# Problems and solutions in nanobody design: UPF0235 protein E6J61_01705

The target is UPF0235 protein E6J61_01705, from a Deltaproteobacteria bacterium.

Target sequence: MGNDLELRIRAQPGARQTEVNGLHGELLKIRVRARAIEGAANEALLEFLADELQVPRGRCELVSGEKHREKRILVREAPRAHCESVLARWAAQGRTSS

Starting nanobody sequence: QVQLQESGGGLVQTGGSLRLSCKASGRTFIIARMAWSRQAPGKQREFVASIRRRDGKTYYSGSVKGRFTVSRDNAKETVYLQMNDLKPEDSAVYYCAARLFGLTWPSDGNYDYWGRGTQVTVSS

In silico complex, binder last:
């Protein structure tokens, strides 16, 4: 409800490590440690986001973009202050890595 | 956290001009887009104009296009709304809003932070 979060992601599969790799327009670019297969890449992305946001994996749900690079992910009951702090770190990383 | 503070509202005659300002403070580098919306009594809040922070691309509602200009000063963390050729139907509380990179809080609608608003009143 008031604490639900929607993430807007551009996924890049085939990386050695899952990591935020800057911004694309208004989307977060995330390299995903998985080949370009929908299921494994999506699961790796959801696990990464849950870990970074310190929320249970079960609160993270892919709501669009299952077969596309541009994905929307819902995180239920996300702690707003912490999640925006994580966004701040991700955005700072993007400014230093083009 | 991001805080938004509008200023520049007031009373102006039909055909007149006003310039609104919105200063952002806090973690402003996570802002992807700033916008102006307005709400007249008894009406729903409506989009007026927006500007992307990184490249300055602007968007306008049809009712204000050609009369209003949104602009930015990133060094001051401020966006402006220049309102020309004002009409009585432009009278409203004008709100500044901010949308973050990569995330949205859906319960807040399309924008994640809102200012308190500034009143614009256009007299006949």
């Amino acid at each position: 409800m008031g604490n639900d979060l929607e993430l807007r992601i551009r996924a890049q599969p085939g990386a050695r490590q899952t990591e935020v790799n800057g911004l694309h327009g208004e989307l977060l670019k995330i390299r995903v440690r998985a080949r370009a297969i929908e299921g494994a890449a999506n699961e790796a992305l959801l696990e990464f986001l849950a870990d970074e946001l310190q929320v249970p994996r079960g609160r993270c749900e892919l709501v669009s973009g299952e077969k596309h690079r541009e994905k929307r992910i819902l995180v239920r009951e996300a702690p707003r202050a912490h999640c925006e702090s994580v966004l701040a770190r991700w955005a700072a990383q993007g400014r230093t890595s083009s | 956290q991001v805080q938004l503070q509008e200023s520049g509202g007031g009373l102006v005659q039909t055909g007149g001009s006003l310039r609104l300002s919105c200063k952002a403070s806090g973690r402003t580098f996570i802002i992807a887009r700033m916008a102006w919306s307005r709400q007249a009594p008894g009406k729903q809040r409506e989009f007026v104009a927006s500007i992307r922070r990184r490249d300055g691309k602007t968007y306008y509602s049809g009712s204000v296009k050609g009369r209003f200009t949104v602009s930015r000063d990133n060094a001051k963390e401020t966006v402006y709304l220049q309102m020309n050729d004002l009409k009585p139907e432009d009278s409203a509380v004008y709100y500044c809003a901010a949308r973050l990179f990569g995330l949205t809080w859906p319960s807040d609608g399309n924008y994640d932070y809102w200012g308190r608003g500034t009143q614009v009143t256009v007299s006949s």

Every structure here is a computed model, and every effect on binding is a computational judgement, drawn from how a structure prediction model rated the interface; nothing has been measured.

## Trial 1

Problem: The reference is, for now, the starting design. What happens when isoleucine takes the place of Phe29 in the first binding loop (CDR1) and glycine the place of Arg54 in the second (CDR2)?

Solution: The double mutant is superior by the score and becomes the new reference. Phe29 rests against Ala88, Ala91 and Arg95 of the target. Ile29 keeps the two alanines and reaches Ala92 as well. Arg54 makes only a glancing contact with the target's Leu23, and Gly54 makes none that lasts. A likely reason is that a compact, greasy side chain suits a surface made of small alanines. The two mutations arrive together, so their shares can't be separated.

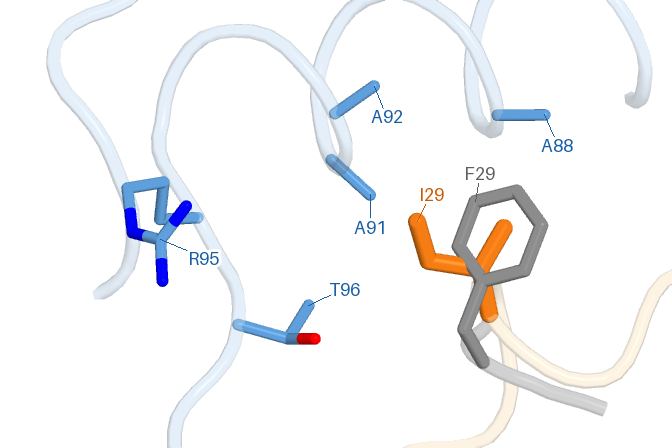
Isoleucine in place of Phe29, with target residues Ala88, Ala91, Ala92, Arg95 and Thr96. Here and below, any dashes link polar atoms that lie close in one sampled model; the text counts only contacts that most of the models share.

## Trial 2

Problem: Can the reference accept histidine in place of Arg33 in CDR1, together with leucine in place of Phe101 and histidine in place of Tyr113, both in the third loop (CDR3)?

Solution: Predicted binding is greatly reduced, and the reference stands. In the reference, Arg33 forms a salt bridge with the target's Glu26, Phe101 lies among Leu23, Leu28, Leu87 and Ala91, and Tyr113 hydrogen-bonds to Glu84. With all three replaced, the model finds no placement it trusts, so there are no new contacts to read. Part of the trouble may be that histidine, mostly uncharged at neutral pH, is a weaker partner for Glu26 than arginine. Which mutation does the most harm is unknown.

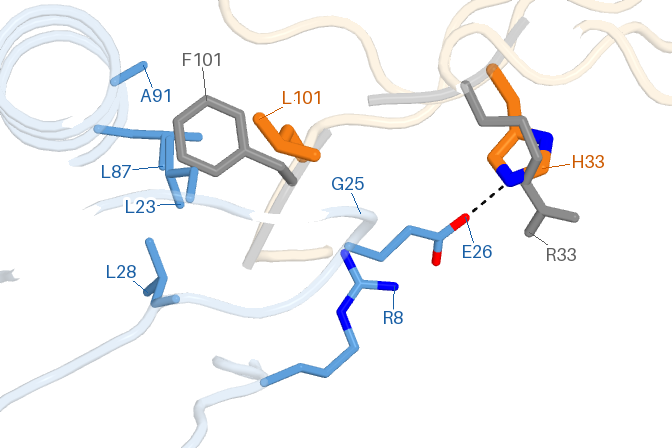
Leucine in place of Phe101 and histidine in place of Arg33, with target residues Arg8, Leu23, Gly25, Glu26, Leu28, Leu87 and Ala91.

## Trial 3

Problem: Three mutations come at once: threonine in place of Arg53 in CDR2, and, in CDR3, arginine in place of Thr104 and tyrosine in place of Asp112. How does the trio fare?

Solution: It outperforms the reference in silico and replaces it. Residue 53 has no steady contact with the target before or after. Thr104 pairs backbone to backbone with the target's Glu6; Arg104 keeps that pairing and adds a salt bridge to the same residue. Asp112 offers only a backbone hydrogen bond to Arg80, whereas Tyr112 hydrogen-bonds to Glu84 and lies against it. Nearby, the binder's Arg99 now forms a salt bridge with Glu26 instead of crowding the like-charged Arg8. The gain plausibly owes something to the positive charge placed beside Glu6, though the trio is judged only as a whole.

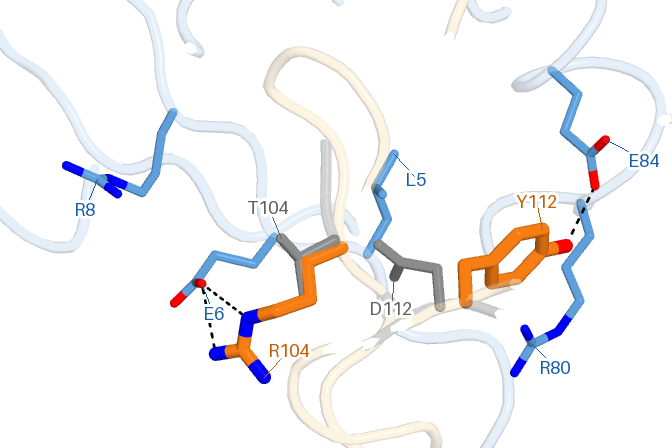
Arginine in place of Thr104 and tyrosine in place of Asp112, with target residues Leu5, Glu6, Arg8, Arg80 and Glu84.

## Trial 4

Problem: Asparagine replaces Ala32 in CDR1 while histidine replaces Arg99 in CDR3. Does the interface hold?

Solution: The pair is predicted to be severely damaging, so neither mutation is kept. In the reference both residues meet the target's Glu26: Ala32 touches it and Arg99 forms a salt bridge with it. The altered binder has no reliable modelled position. Weakening the positive charge opposite Glu26 is a reasonable suspect, but the larger, polar asparagine could be equally at fault.

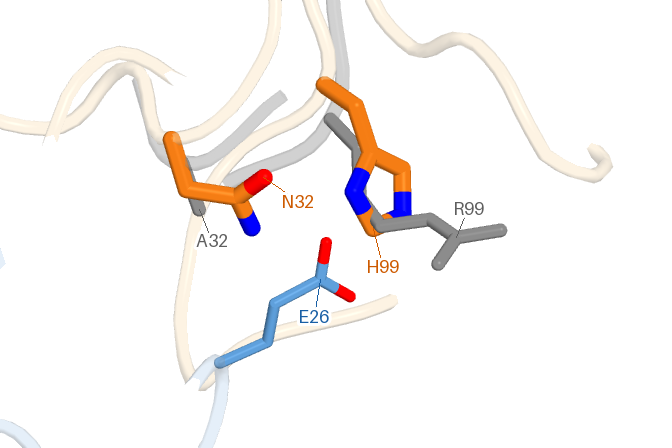
Asparagine in place of Ala32 and histidine in place of Arg99, with target residue Glu26.

## Trial 5

Problem: What if two large aromatic residues enter CDR3, tyrosine in place of Pro106 and tryptophan in place of Asp108?

Solution: By the score, this version is far inferior to the reference, which remains in place. Pro106 sits against the target's Glu6, and Asp108 forms a salt bridge with Arg80. Once both are exchanged, the model no longer commits to a pose. Tryptophan has no charge with which to answer Arg80, which probably contributes; the effect of the tyrosine can't be told apart from it.

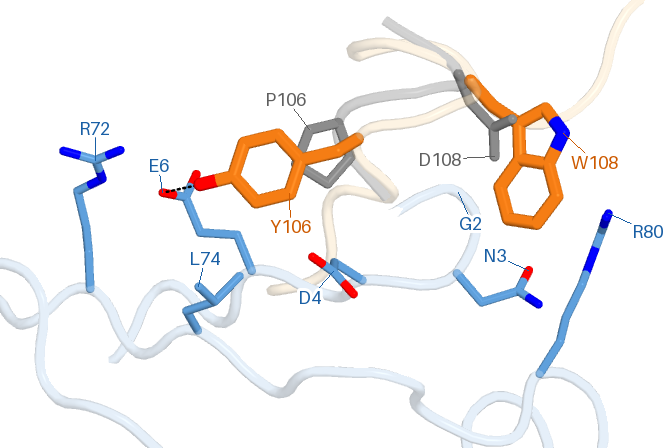
Tyrosine in place of Pro106 and tryptophan in place of Asp108, with target residues Gly2, Asn3, Asp4, Glu6, Arg72, Leu74 and Arg80.

## Trial 6

Problem: Gly102 and Tyr113 both sit in CDR3. How does the reference respond to glutamine at the first and phenylalanine at the second?

Solution: It responds badly: the double mutant underperforms by a wide margin in silico and is dropped. Gly102 joins its backbone to those of the target's Arg8 and Glu26, while Tyr113 hydrogen-bonds to Glu84. Neither contact can be followed in the mutant, whose pose is not dependable. Phenylalanine lacks the hydroxyl that tyrosine uses for hydrogen bonding, and glutamine adds bulk where glycine has no side chain; either could matter.

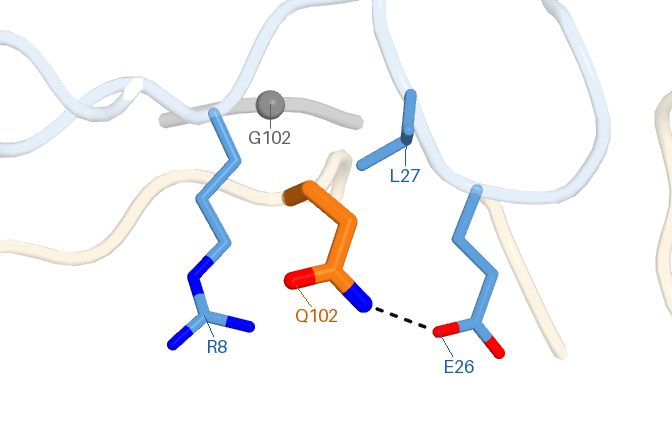
Glutamine in place of Gly102, with target residues Arg8, Glu26 and Leu27.

## Trial 7

Problem: Threonine in place of Pro106 and aspartate in place of Ser107 change two neighbours in CDR3. Is the loop better for it?

Solution: No; predicted binding is strongly reduced, and the reference is unchanged. On paper the contacts look respectable. Pro106 touches the target's Glu6, while Thr106 instead hydrogen-bonds with Asp4. Ser107 hydrogen-bonds to Arg80 and to the backbone of Gly2, while Asp107 forms a salt bridge with Arg80. Elsewhere, Trp105 loses a hydrogen bond to the backbone of Asn3, and Tyr112 no longer lies against Glu84. These losses seem small beside so large a drop, so the contacts don't really explain it.

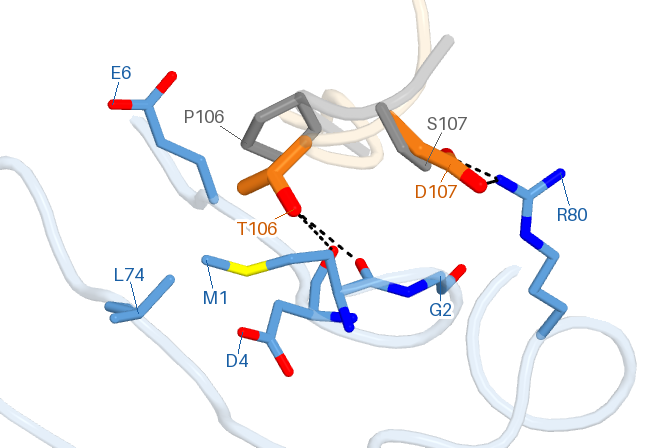
Threonine in place of Pro106 and aspartate in place of Ser107, with target residues Met1, Gly2, Asp4, Glu6, Leu74 and Arg80.

## Trial 8

Problem: Three side chains are cut back: serine in place of Ile29 in CDR1, and glycine in place of Arg99 and threonine in place of Arg104 in CDR3. What does the trimming do?

Solution: This mutant is far inferior by the score, and the reference carries on. Ile29 lies against the target's Ala88, Ala91, Ala92 and Arg95; Ser29 keeps only a backbone hydrogen bond to Arg95. Gly99 has no steady contact in place of the salt bridge to Glu26. Thr104 retains the backbone pairing with Glu6 but not the salt bridge. The simplest inference is that the combined loss of greasy contact and two charge pairs is costly, with no way to rank the three.

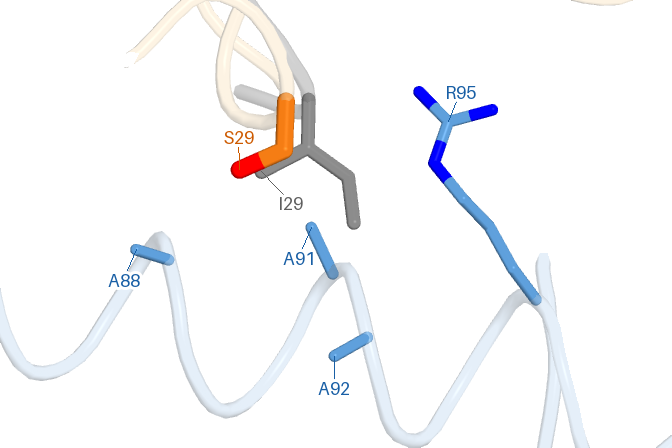
Serine in place of Ile29, with target residues Ala88, Ala91, Ala92 and Arg95.

## Trial 9

Problem: Still in CDR3, can arginine stand in for Gly102, asparagine for Asp108 and phenylalanine for Tyr112?

Solution: The combination is predicted to be highly damaging, and none of it is carried forward. Arg102 keeps the backbone pairing with the target's Arg8 and Glu26, but its side chain brings a positive charge close to Arg8. Asn108 makes only weak contact where Asp108 has a salt bridge with Arg80. Phe112 still lies against Glu84 but loses the hydrogen bond. The whole binder also shifts, and Ile29 leaves Ala88, Ala92 and Arg95. Poorer charge matching at 102 and 108 is a plausible cause.

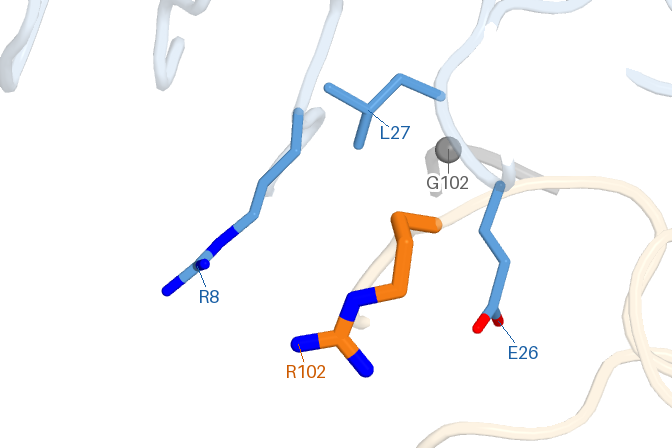
Arginine in place of Gly102, with target residues Arg8, Glu26 and Leu27.

## Trial 10

Problem: Does the region around Ala32 and Arg99 accept proline at the first position, in CDR1, and glutamine at the second, in CDR3?

Solution: The prediction says no, by a large margin, and the reference keeps its place. Ala32 touches the target's Glu26, and Arg99 forms a salt bridge with it. The mutant yields no pose worth trusting. Glutamine is polar but uncharged, so it can't replace that salt bridge, a likely handicap; proline, which restricts the backbone, may also contribute.

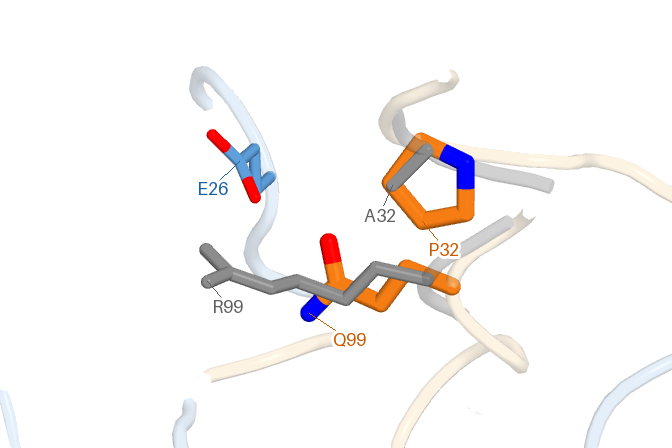
Proline in place of Ala32 and glutamine in place of Arg99, laid onto the earlier design's pose, with target residue Glu26.

## Trial 11

Problem: Two leucines in CDR3 are exchanged for other greasy residues: methionine in place of Leu100 and tryptophan in place of Leu103. Is greasiness alone enough?

Solution: It appears not. The mutant underperforms heavily in silico, and both leucines stay. Leu100 rests against the target's Leu87, a contact Met100 does not hold. Leu103 touches Leu5, Leu7, Cys83 and Leu87; Trp103 keeps Leu5 and Leu87, gains Ala91, and loses Leu7 and Cys83. Tryptophan may simply be too large for the space leucine fills, though the methionine shares the blame.

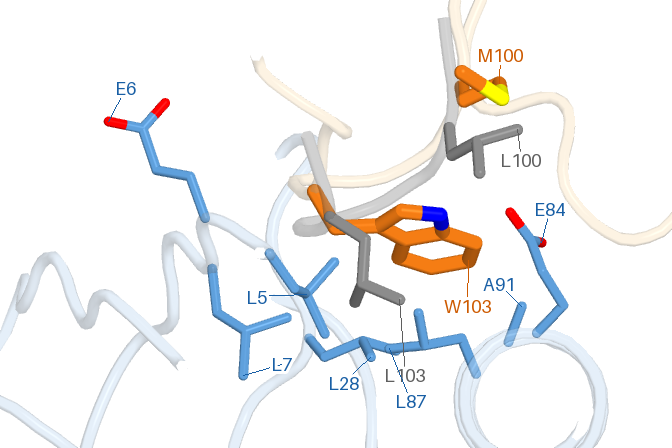
Tryptophan in place of Leu103 and methionine in place of Leu100, with target residues Leu5, Glu6, Leu7, Leu28, Glu84, Leu87 and Ala91.

## Trial 12

Problem: Tyrosine is often a good interface residue. What does it do here in place of both Ile30 in CDR1 and Leu103 in CDR3?

Solution: Predicted binding falls sharply, so the reference holds. Tyr30 keeps Ile30's contacts with the target's Leu87 and Ala88, and adds Ala91 and hydrogen bonds to the backbone of Glu84 and Ala88. Tyr103 hydrogen-bonds to Glu84 but, unlike Leu103, misses Leu7 and Cys83. Arg33 and Phe101 also stop touching Glu26. The new hydrogen bonds evidently don't compensate; a bulkier, more polar residue at 103 may disturb the fit, but this remains a guess.

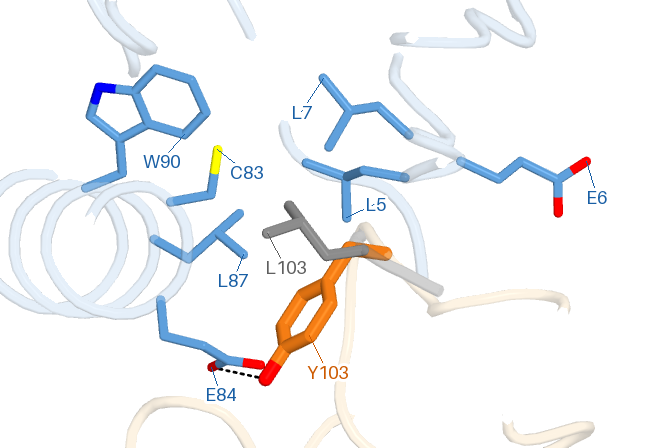
Tyrosine in place of Leu103, with target residues Leu5, Glu6, Leu7, Cys83, Glu84, Leu87 and Trp90.

## Trial 13

Problem: Now tyrosine replaces Phe101 and alanine replaces Ser107, both in CDR3. Does the reference gain or lose?

Solution: The mutations together are predicted to be advantageous, and the design carrying them is the new reference. Tyr101 touches the target's Leu23 and Glu26 just as Phe101 does. Ser107 hydrogen-bonds to Arg80 and to the backbone of Gly2; Ala107 gives up both bonds and merely touches Gly2. The listed contacts therefore don't account for the improvement. They suggest only that an aromatic ring at 101 is compatible with this spot, and that the serine's hydrogen bonds are not essential.

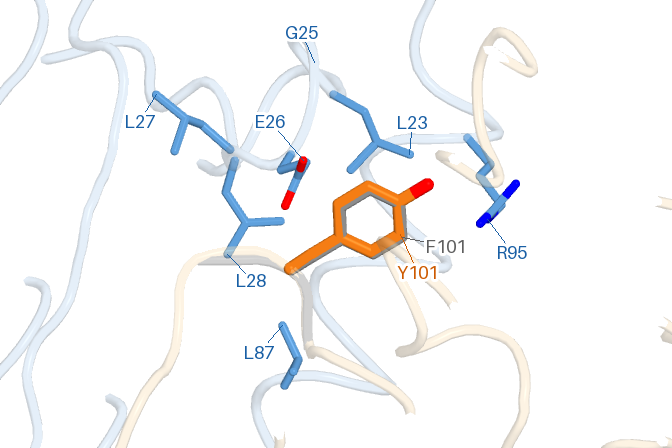
Tyrosine in place of Phe101, with target residues Leu23, Gly25, Glu26, Leu27, Leu28, Leu87 and Arg95.

## Trial 14

Problem: Tyrosine in place of Arg99 and lysine in place of Arg104 alter two positively charged positions in CDR3. Are the arginines replaceable?

Solution: Not in this combination, which is far inferior by the score; the reference retains both. Arg99 forms a salt bridge with the target's Glu26, and Tyr99 has no steady contact. Lys104 keeps the backbone pairing with Glu6 and touches its side chain, but the salt bridge made by Arg104 is gone. Leu100 also loses Leu87. The missing charge at 99 is a probable factor, with the part played by lysine left open.

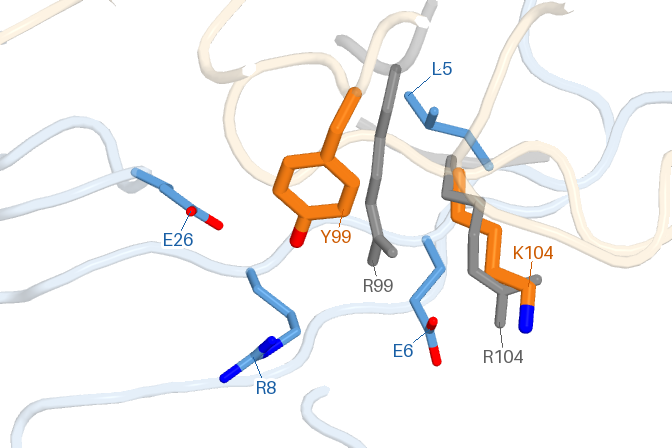
Lysine in place of Arg104 and tyrosine in place of Arg99, with target residues Leu5, Glu6, Arg8 and Glu26.

## Trial 15

Problem: What follows from putting tyrosine in place of Ile29 in CDR1 and arginine in place of Gly102 in CDR3?

Solution: The outcome is a large predicted loss, and the reference is kept. Ile29 lies against the target's Ala88, Ala91, Ala92 and Arg95, while Gly102 pairs through its backbone with Arg8 and Glu26. No believable pose emerges for the mutant. Arginine would put positive charge near Arg8, a plausible source of strain, but the larger residue at 29 may be as much to blame.

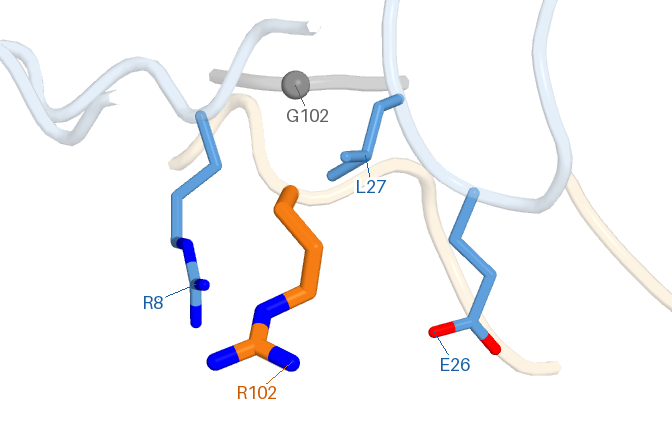
Arginine in place of Gly102, with target residues Arg8, Glu26 and Leu27.

## Trial 16

Problem: Arginine in place of Ala32 in CDR1 and lysine in place of Tyr112 in CDR3 each set a positive charge near a target glutamate. Does the added charge help?

Solution: Seemingly not: the double mutant is predicted to be very damaging, and the reference survives. Ala32 touches Glu26, and Tyr112 both hydrogen-bonds to Glu84 and lies against it. The model gives the mutant no secure placement. Opposite charges should attract, so charge alone doesn't explain the result; the bulk added at 32 or the aromatic ring lost at 112 might.

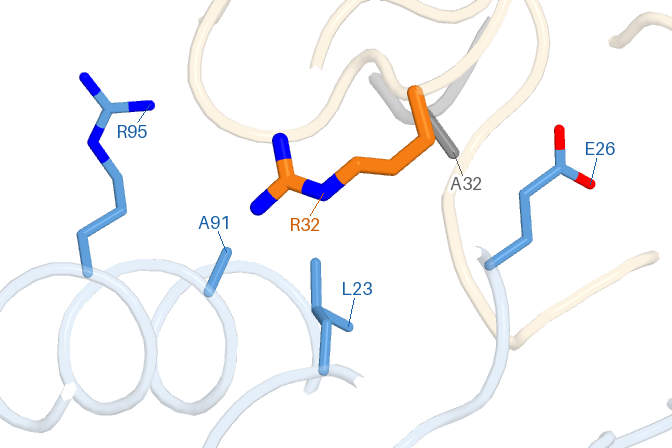
Arginine in place of Ala32, with target residues Leu23, Glu26, Ala91 and Arg95.

## The final design

The best design overall is the one from trial 13. It carries Ile29, Thr53, Gly54, Tyr101, Arg104, Ala107 and Tyr112, and is predicted to be far superior to the starting design, with moderate confidence in its modelled interface.

Final nanobody sequence: QVQLQESGGGLVQTGGSLRLSCKASGRTIIIARMAWSRQAPGKQREFVASIRTGDGKTYYSGSVKGRFTVSRDNAKETVYLQMNDLKPEDSAVYYCAARLYGLRWPADGNYYYWGRGTQVTVSS

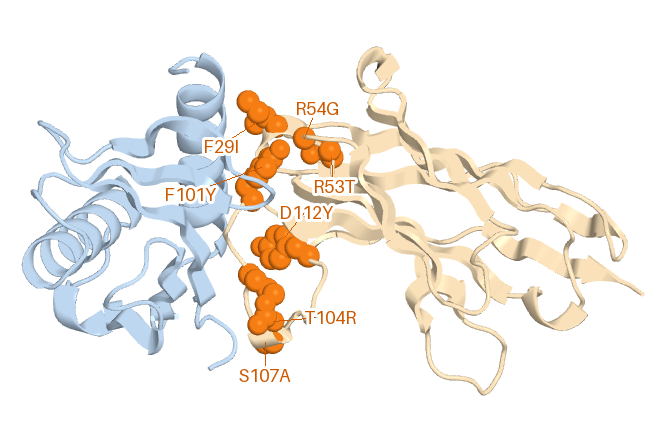
The whole final complex, with the target in pale blue, the binder in pale orange, and the side chains that differ from the start as orange spheres.

## What this target wants from a binder

The predictions favor a binder that matches the target's charges around a greasy center. Arg33 and Arg99 face Glu26, Arg104 faces Glu6, and Asp108 faces Arg80. Every replacement tried at 33, 99 and 108 accompanies a large predicted loss, as does trimming or swapping Arg104, though always alongside other mutations.

In the center, medium-sized greasy side chains look best: isoleucine at 29 against the alanines, and leucine at 100 and 103 around Leu87. Tryptophan and tyrosine at 103 both lose contacts with Leu7 and Cys83. An aromatic residue suits 101, and tyrosine suits 112 and 113, where it can hydrogen-bond to Glu84.

Small residues seem to matter where the chains run close. The predictions favor keeping Gly102 and Ala32, since every larger residue tried there belongs to a failing combination, even arginine at 32 beside Glu26. Pro106 is also best left alone, while alanine is acceptable at 107.

The things to avoid are uncharged residues in place of the salt-bridging ones, positive charge near Arg8, and bulk at tight positions. Because mutations came in groups, these are leads to test one at a time, and a longer list of contacts is no guarantee of better predicted binding.